The binder covers a mostly helical face of a NIPSNAP family protein from Halopseudomonas, where small hydrophobic side chains lie among charged ones and neighbouring strands contribute aromatic rings. It is a 69-residue minibinder that meets this surface with its second helix, its fourth helix and a short C-terminal tail.

Target sequence: MITCHVKYVIDPYQLAAFERYSRQWIGIVGRMGGVHHGYFLPSEGANNVAYCLFSFPSLADYERYRQQAAEDAECVRLVEEATALKFIVSYERSFVRPVLESL

Starting binder sequence: GLSIKELLEKYARGDISPEDRHELLRAGVKAYRHDPELFAEILDFIKKNGTPEQLERFEEFIENMLNWH

In silico complex, binder last:
Amino acid sequence: MITCHVKYVIDPYQLAAFERYSRQWIGIVGRMGGVHHGYFLPSEGANNVAYCLFSFPSLADYERYRQQAAEDAECVRLVEEATALKFIVSYERSFVRPVLESL
Amino acid sequence: GLSIKELLEKYARGDISPEDRHELLRAGVKAYRHDPELFAEILDFIKKNGTPEQLERFEEFIENMLNWH
Repeated sequence: MITCHVKYVIDPYQLAAFERYSRQWIGIVGRMGGVHHGYFLPSEGANNVAYCLFSFPSLADYERYRQQAAEDAECVRLVEEATALKFIVSYERSFVRPVLESL
Repeated sequence: GLSIKELLEKYARGDISPEDRHELLRAGVKAYRHDPELFAEILDFIKKNGTPEQLERFEEFIENMLNWH
């Protein structure tokens, strides 16, 4: 089991757009064989930092997911919209070993 | 459906439906991953026949699709 951890720097004036994007991407990961642990948006503290965590059985399964997402109509639409609106300012992605009771 | 050349012609003219534009974008990502010569041809077409803004948007989309997830 491998977990993708992403830290996002987002446009704080576009949190609603990022939330809508996030809700759809949770479903995408699920239908492509992953387990999504959620997106975590600003509440108290910094107003422009969000996180997400999702897991696959292996890096090979993660790479297959990326290939599927790259050719998926919903993913193309979401990424084009996000690119146009620019609500994701930057990101930092890493892969970590999860310690979870239910995984 | 339309060929990549037909989609590129519509894109460069600014006369492309959202559905056709998404099809071109999907083909672009696929070419980047699997057919570097075709990808270079796609970029060259947009550079020669489109606007600098269209080229920038296309390149930004490709980068984001490959790197955000």

All structures here are computed models, and all binding outcomes are predictions drawn from them, not measurements. Each round makes replacements in the incumbent, the best binder so far, and is judged against it.

## Round 1: Glu60→Lys

Glu60→Lys, in the binder's fourth helix, is predicted to be a neutral change. The glutamate forms a salt bridge with target Lys86, whereas lysine rests against target Thr83. Since charge reversal is tolerated, the bridge seems to contribute little. Glu60 stays.

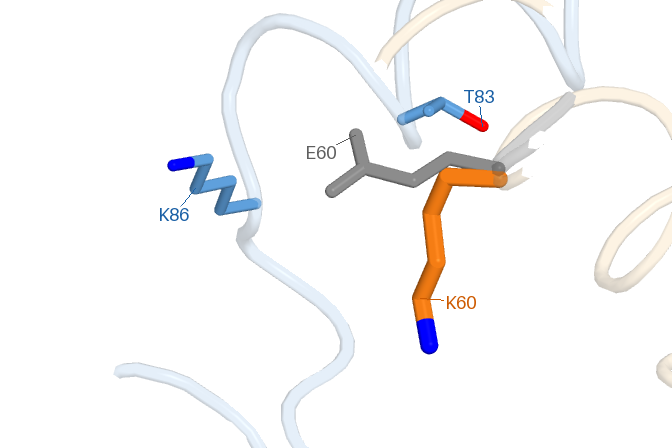
Glu60→Lys beside target Thr83 and Lys86, with the old side chain gray, the new one orange and target residues blue. In every panel, a dashed line is a polar contact in that particular model; some don't hold up in repeat predictions, and the text doesn't count them.

## Round 2: Leu66→Met

In the Leu66→Met variant, the binder's predicted hold on the target is stronger. Both residues, near the end of helix 4, hydrogen-bond through their backbone to target Arg66. Binder Arg33 gains contact with target Ala70, but the contacts do not clearly explain the gain. This variant becomes the incumbent.

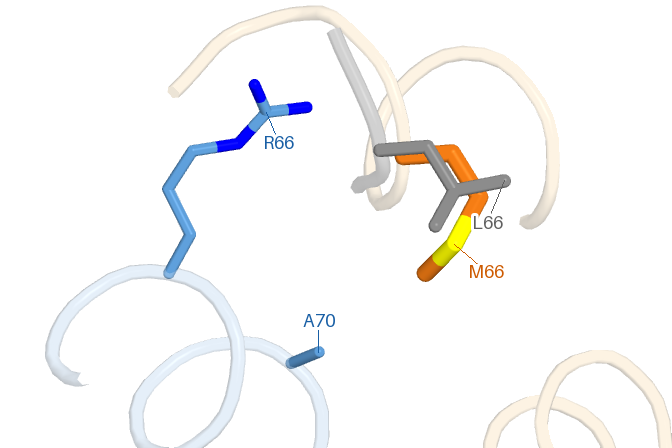
Leu66→Met with target Arg66 and Ala70.

## Round 3: Arg26→Lys, Arg57→Lys and Met66→Gln

With Arg26→Lys, Arg57→Lys and Met66→Gln together, the model indicates a probably worse binder. In helix 2, Lys26 still touches target Val76 but lacks arginine's hydrogen bond to the backbone of target Glu71. In helix 4, Lys57 gives up packing on target Ala84, while Gln66 adds a hydrogen bond to target Arg66. Binder Lys30 and His34 also let go of Glu71. No single replacement can be blamed, and none is kept.

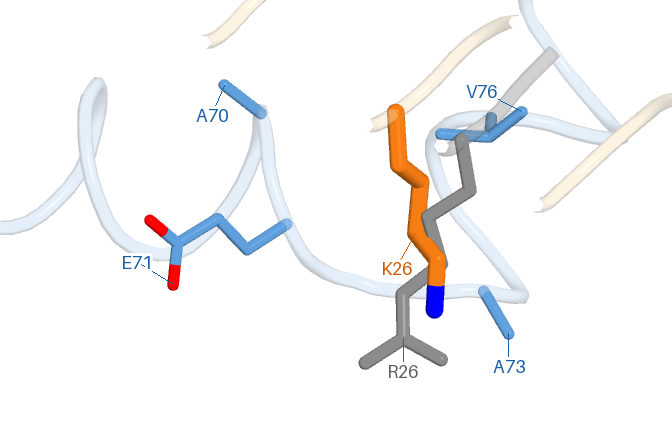
Arg26→Lys with target Ala70, Glu71, Ala73 and Val76.

## Round 4: Trp68→Ala

Trp68→Ala, in the binder's tail, is a predicted setback. Tryptophan spreads across target Val79, Ala82, Ile88 and Tyr91, but alanine reaches only Tyr91. A methyl group is presumably too small to cover this hydrophobic patch, and Trp68 stays.

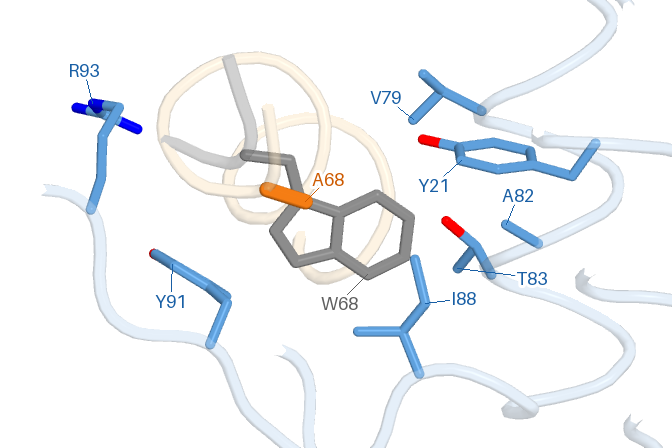
Trp68→Ala with target Tyr21, Val79, Ala82, Thr83, Ile88, Tyr91 and Arg93.

## Round 5: Val29→Pro

Val29→Pro makes the modelled hold much weaker. Valine packs against target Ala70, which proline only grazes, and binder Lys30 and His34 lose target Glu71. Proline lacks the amide hydrogen needed within a helix, so it probably distorts helix 2 as well. It is discarded.

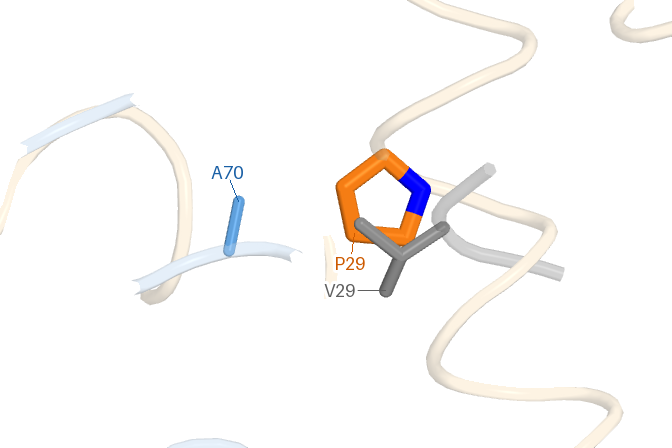
Val29→Pro with target Ala70.

## Round 6: Leu25→Glu

The Leu25→Glu variant is expected to be a far worse binder. From helix 2, leucine lies against target Val76 and Glu80. Glutamate loses Val76 and brings a negative charge close to Glu80, so repulsion likely compounds the loss of hydrophobic packing. Leu25 stays.

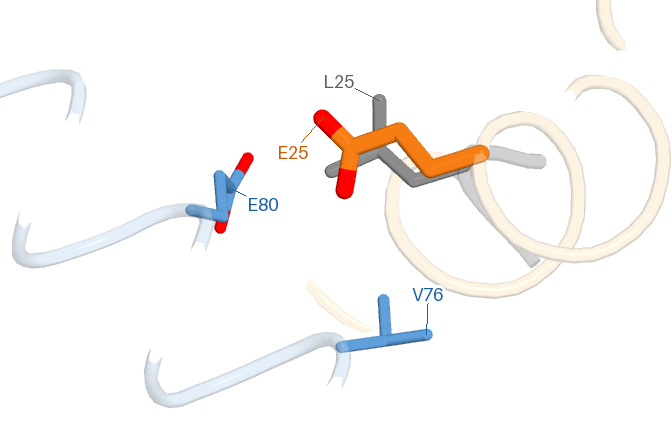
Leu25→Glu with target Val76 and Glu80.

## Round 7: Lys30→Ile, Arg33→Leu and Arg57→Phe

Lys30→Ile, Arg33→Leu and Arg57→Phe add up to a neutral change in predicted binding. Ile30 touches target Glu71, as lysine does. Leu33, further along helix 2, gives up arginine's salt bridge to Glu71 and its packing on target Gln67, and only brushes the surface. Phe57 extends its position's contact from target Ala84 to Thr83. Losses and gains may cancel, and the incumbent stands.

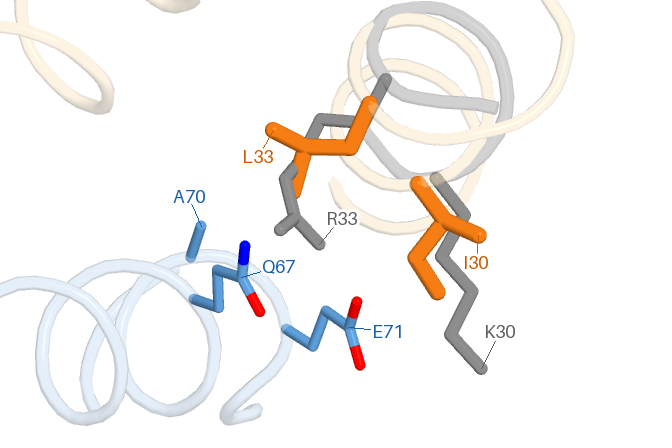
Arg33→Leu and Lys30→Ile with target Gln67, Ala70 and Glu71.

## Round 8: Val29→Phe

In the Val29→Phe variant, the computed hold is weaker. The ring still meets target Ala70, but binder Arg26 loses its hydrogen bond to target Glu71, and Lys30 loses its contact there too. The bulkier side chain may prop helix 2 away from the surface. Val29 is retained.

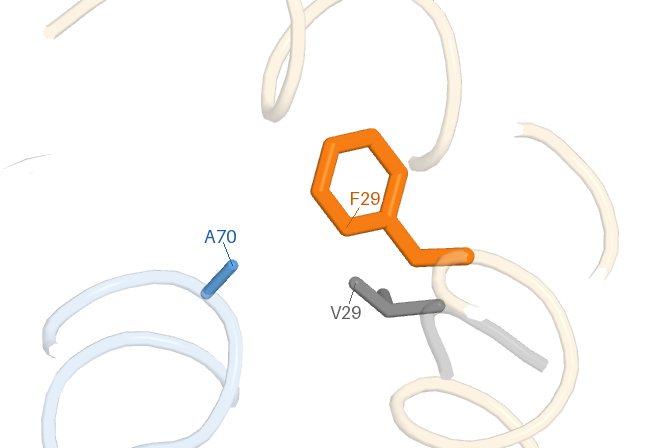
Val29→Phe with target Ala70.

## Round 9: Met65→Ile

Met65→Ile probably gives a better binder, according to the model. Methionine reaches from helix 4 to target Ala70, Cys75, Val76 and Val79, and isoleucine keeps these contacts except Val76. The gain may come from a less flexible side chain, which gives up less freedom on settling into this hydrophobic patch. Ile65 is carried forward.

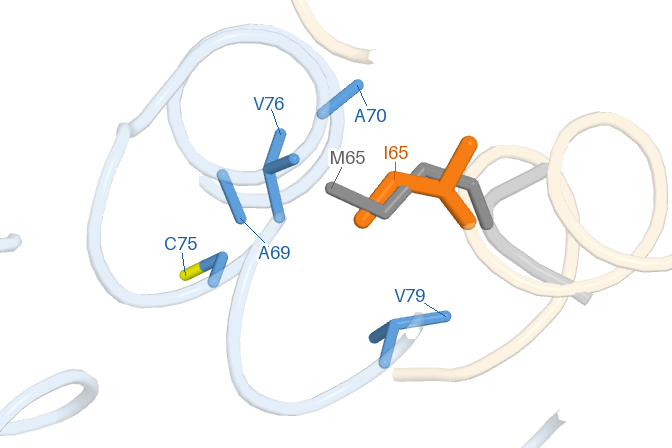
Met65→Ile with target Ala69, Ala70, Cys75, Val76 and Val79.

## Round 10: Arg13→Ala

For Arg13→Ala, the prediction is a neutral change. The position lies in helix 1, and neither side chain makes lasting contact with the target. The incumbent is unchanged.

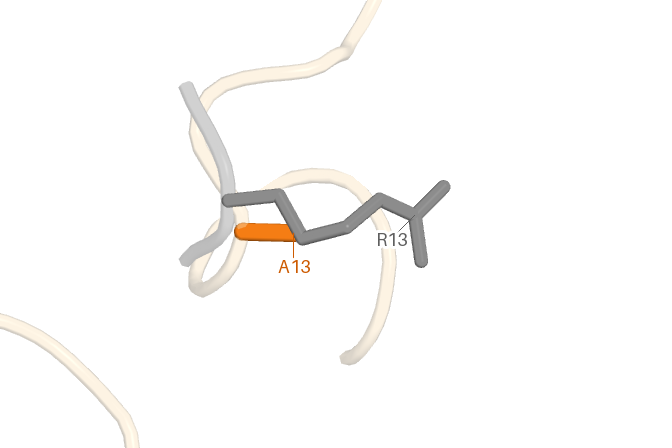
Arg13→Ala, with no target residue near enough to be drawn.

## Round 11: Trp68→Ile

With Trp68→Ile, the predicted hold is about the same. The tail rearranges: isoleucine keeps target Val79 but trades Ala82, Ile88 and Tyr91 for Trp25, Arg66 and Ala69, and its backbone hydrogen-bonds to target Arg66 and Arg93. Binder His69 loses its hydrogen bond to target Tyr21. Unlike alanine, isoleucine seems large enough to find compensating contacts. The incumbent keeps Trp68.

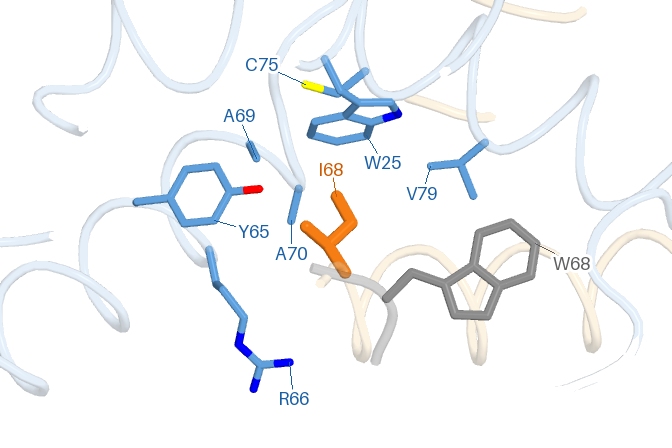
Trp68→Ile with target Trp25, Tyr65, Arg66, Ala69, Ala70, Cys75 and Val79.

## Round 12: Phe61→Ile

The Phe61→Ile variant is modelled as a probably worse binder. The ring in helix 4 covers target Val76, Val79 and Glu80, whereas isoleucine touches Glu80 and Thr83. Losing the valines likely leaves the hydrophobic centre of the site less well covered, and the replacement is dropped.

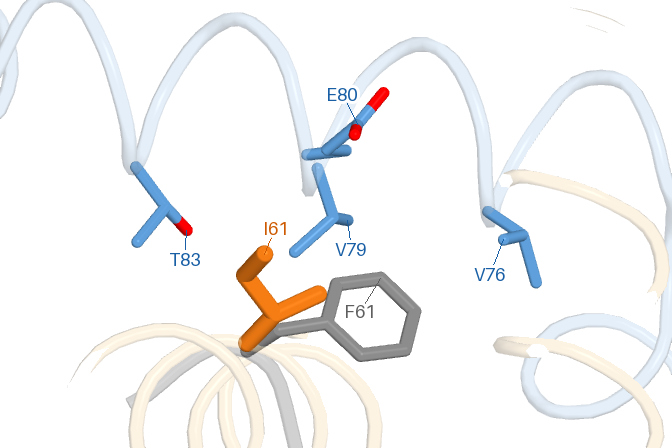
Phe61→Ile with target Val76, Val79, Glu80 and Thr83.

## Round 13: Glu60→Asp

Glu60→Asp comes out as a neutral change in predicted binding. The shorter acid hardly reaches target Thr83 or Lys86, and the salt bridge disappears. As in round 1, that bridge appears dispensable. Glu60 remains.

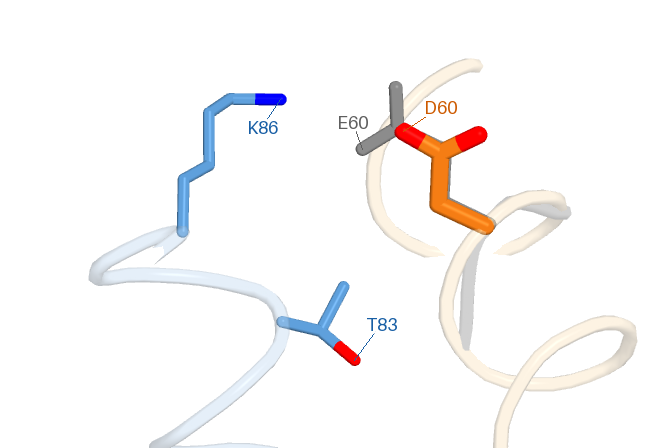
Glu60→Asp with target Thr83 and Lys86.

## Round 14: Arg33→Leu, Arg57→Phe and Trp68→Ile

In the variant combining Arg33→Leu, Arg57→Phe and Trp68→Ile, the predicted hold is stronger. Leu33 rests on target Glu71 without the former salt bridge. Phe57 covers target Thr83 and Ala84 and removes a positive charge near target Lys86. Ile68 this time stays on target Ile88 and Tyr91, with a backbone hydrogen bond to Tyr8. Binder Asn64 gains a hydrogen bond to Tyr91, and binder His22 gains packing on target Ala73 and Val76.

Each replacement has appeared before in a neutral variant, so the benefit may depend on the combination, and none can take the credit alone. All three enter the incumbent.

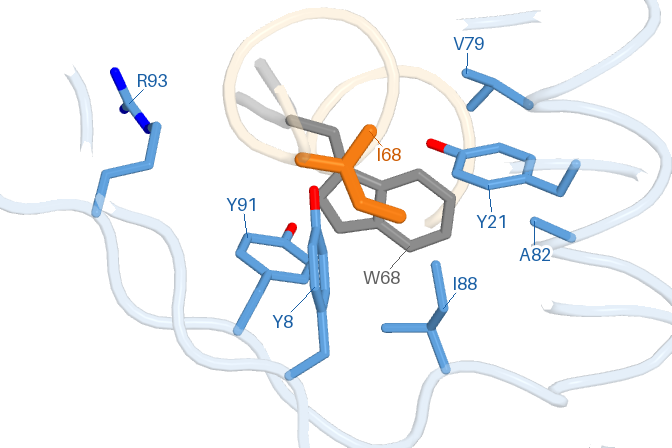
Trp68→Ile with target Tyr8, Tyr21, Val79, Ala82, Ile88, Tyr91 and Arg93.

## Round 15: Phe61→Tyr, Asn67→Phe and His69→Trp

Together, Phe61→Tyr, Asn67→Phe and His69→Trp are predicted to give a far worse binder. Tyr61 loses target Val76. Phe67, at the end of helix 4, still touches target Tyr91 but cannot make asparagine's side-chain hydrogen bonds to target Arg66 and Arg93. The terminal Trp69 packs more widely, on target Trp25, Tyr62, Tyr65 and Arg66, yet loses the backbone hydrogen bond to Tyr62. Added bulk apparently fails to repay these losses, and the set is rejected.

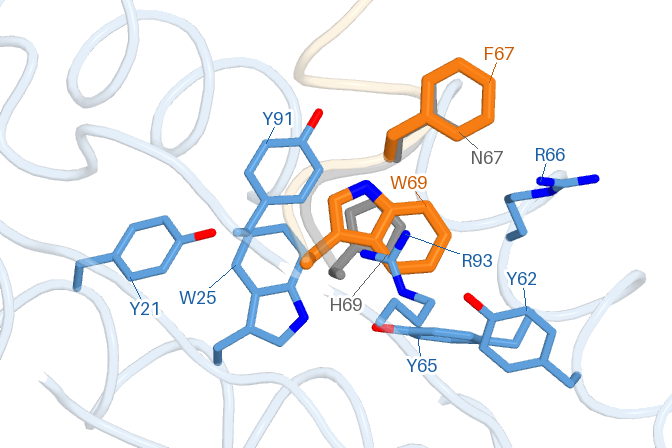
His69→Trp and Asn67→Phe with target Tyr21, Trp25, Tyr62, Tyr65, Arg66, Tyr91 and Arg93.

## Round 16: Arg26→His

Arg26→His is a neutral change by prediction. Histidine preserves both the hydrogen bond to the backbone of target Glu71 and the packing on target Ala73 and Val76. These contacts may matter more than arginine's charge. Arg26 stays.

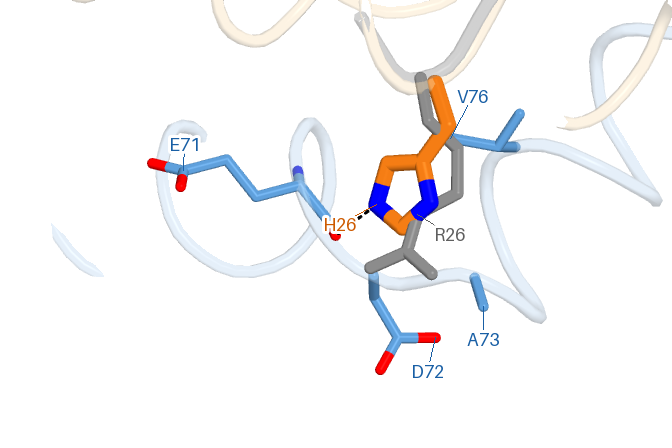
Arg26→His with target Glu71, Asp72, Ala73 and Val76.

## Round 17: Lys30→Arg

The modelled hold is essentially unchanged by Lys30→Arg. Both long, positive side chains lie against target Glu71 without forming a salt bridge, so the swap offers nothing new. Lys30 stays.

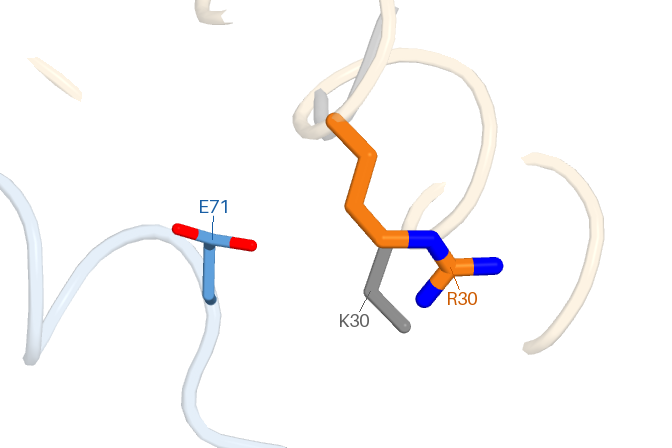
Lys30→Arg with target Glu71.

## Round 18: Phe61→Tyr

Phe61→Tyr alone is expected to make a worse binder. Tyrosine keeps target Val79 and Glu80 but loses Val76, as does binder Ile65. The hydroxyl probably suits this nonpolar patch poorly and shifts the ring. This may explain part of the larger drop in round 15. Phe61 is retained.

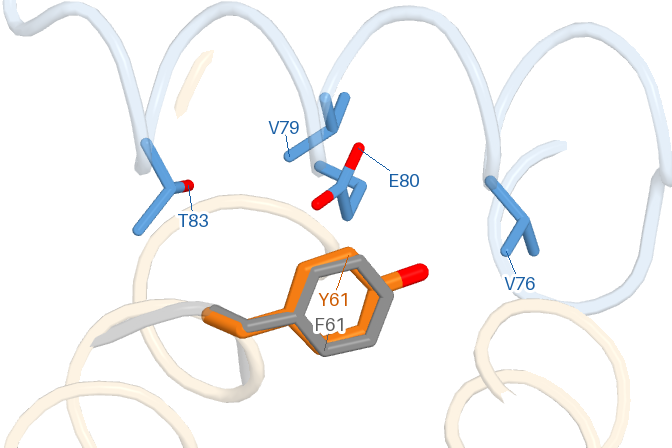
Phe61→Tyr with target Val76, Val79, Glu80 and Thr83.

## The final design

The best design is the incumbent from round 14, carrying Arg33→Leu, Arg57→Phe, Met65→Ile, Leu66→Met and Trp68→Ile. It is predicted to bind far better than the starting design, and its interface is modelled with confidence.

Final binder sequence: GLSIKELLEKYARGDISPEDRHELLRAGVKAYLHDPELFAEILDFIKKNGTPEQLEFFEEFIENIMNIH

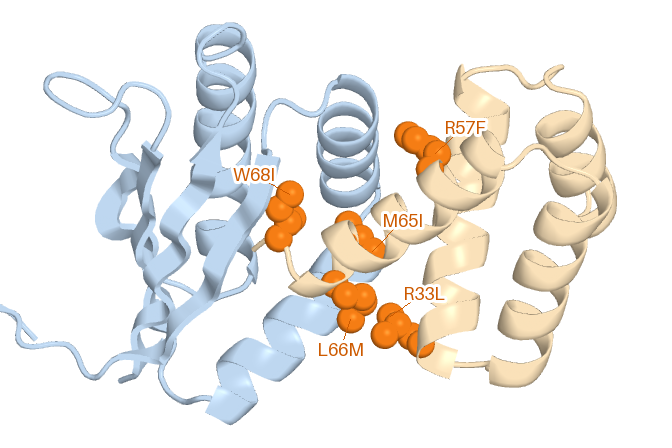
The whole final complex, with the target pale blue, the binder pale orange and side chains that differ from the start as orange spheres.

## What this target wants

The predictions favor well-fitted hydrophobic side chains over target Ala70, Cys75, Val76 and Val79. On the binder, this means phenylalanine at 61, isoleucine at 65, a compact valine at 29, and leucine at 25 beside target Glu80. Methionine is preferred to leucine at 66. Position 68 appears to need at least moderate hydrophobic bulk, and isoleucine there is favored in combination with Leu33 and Phe57.

Around this core, the favored models keep hydrogen bonds from binder position 26 to the backbone of target Glu71, from binder Asn64 to target Thr83 and Tyr91, and from binder Asn67 to target Arg66 and Arg93. Positions 13, 30 and 60 look permissive.

The predictions argue against an acid at 25, proline or a large ring at 29, isoleucine or tyrosine at 61, and alanine at 68. They also disfavor installing large aromatics at 67 and 69 together with Tyr61.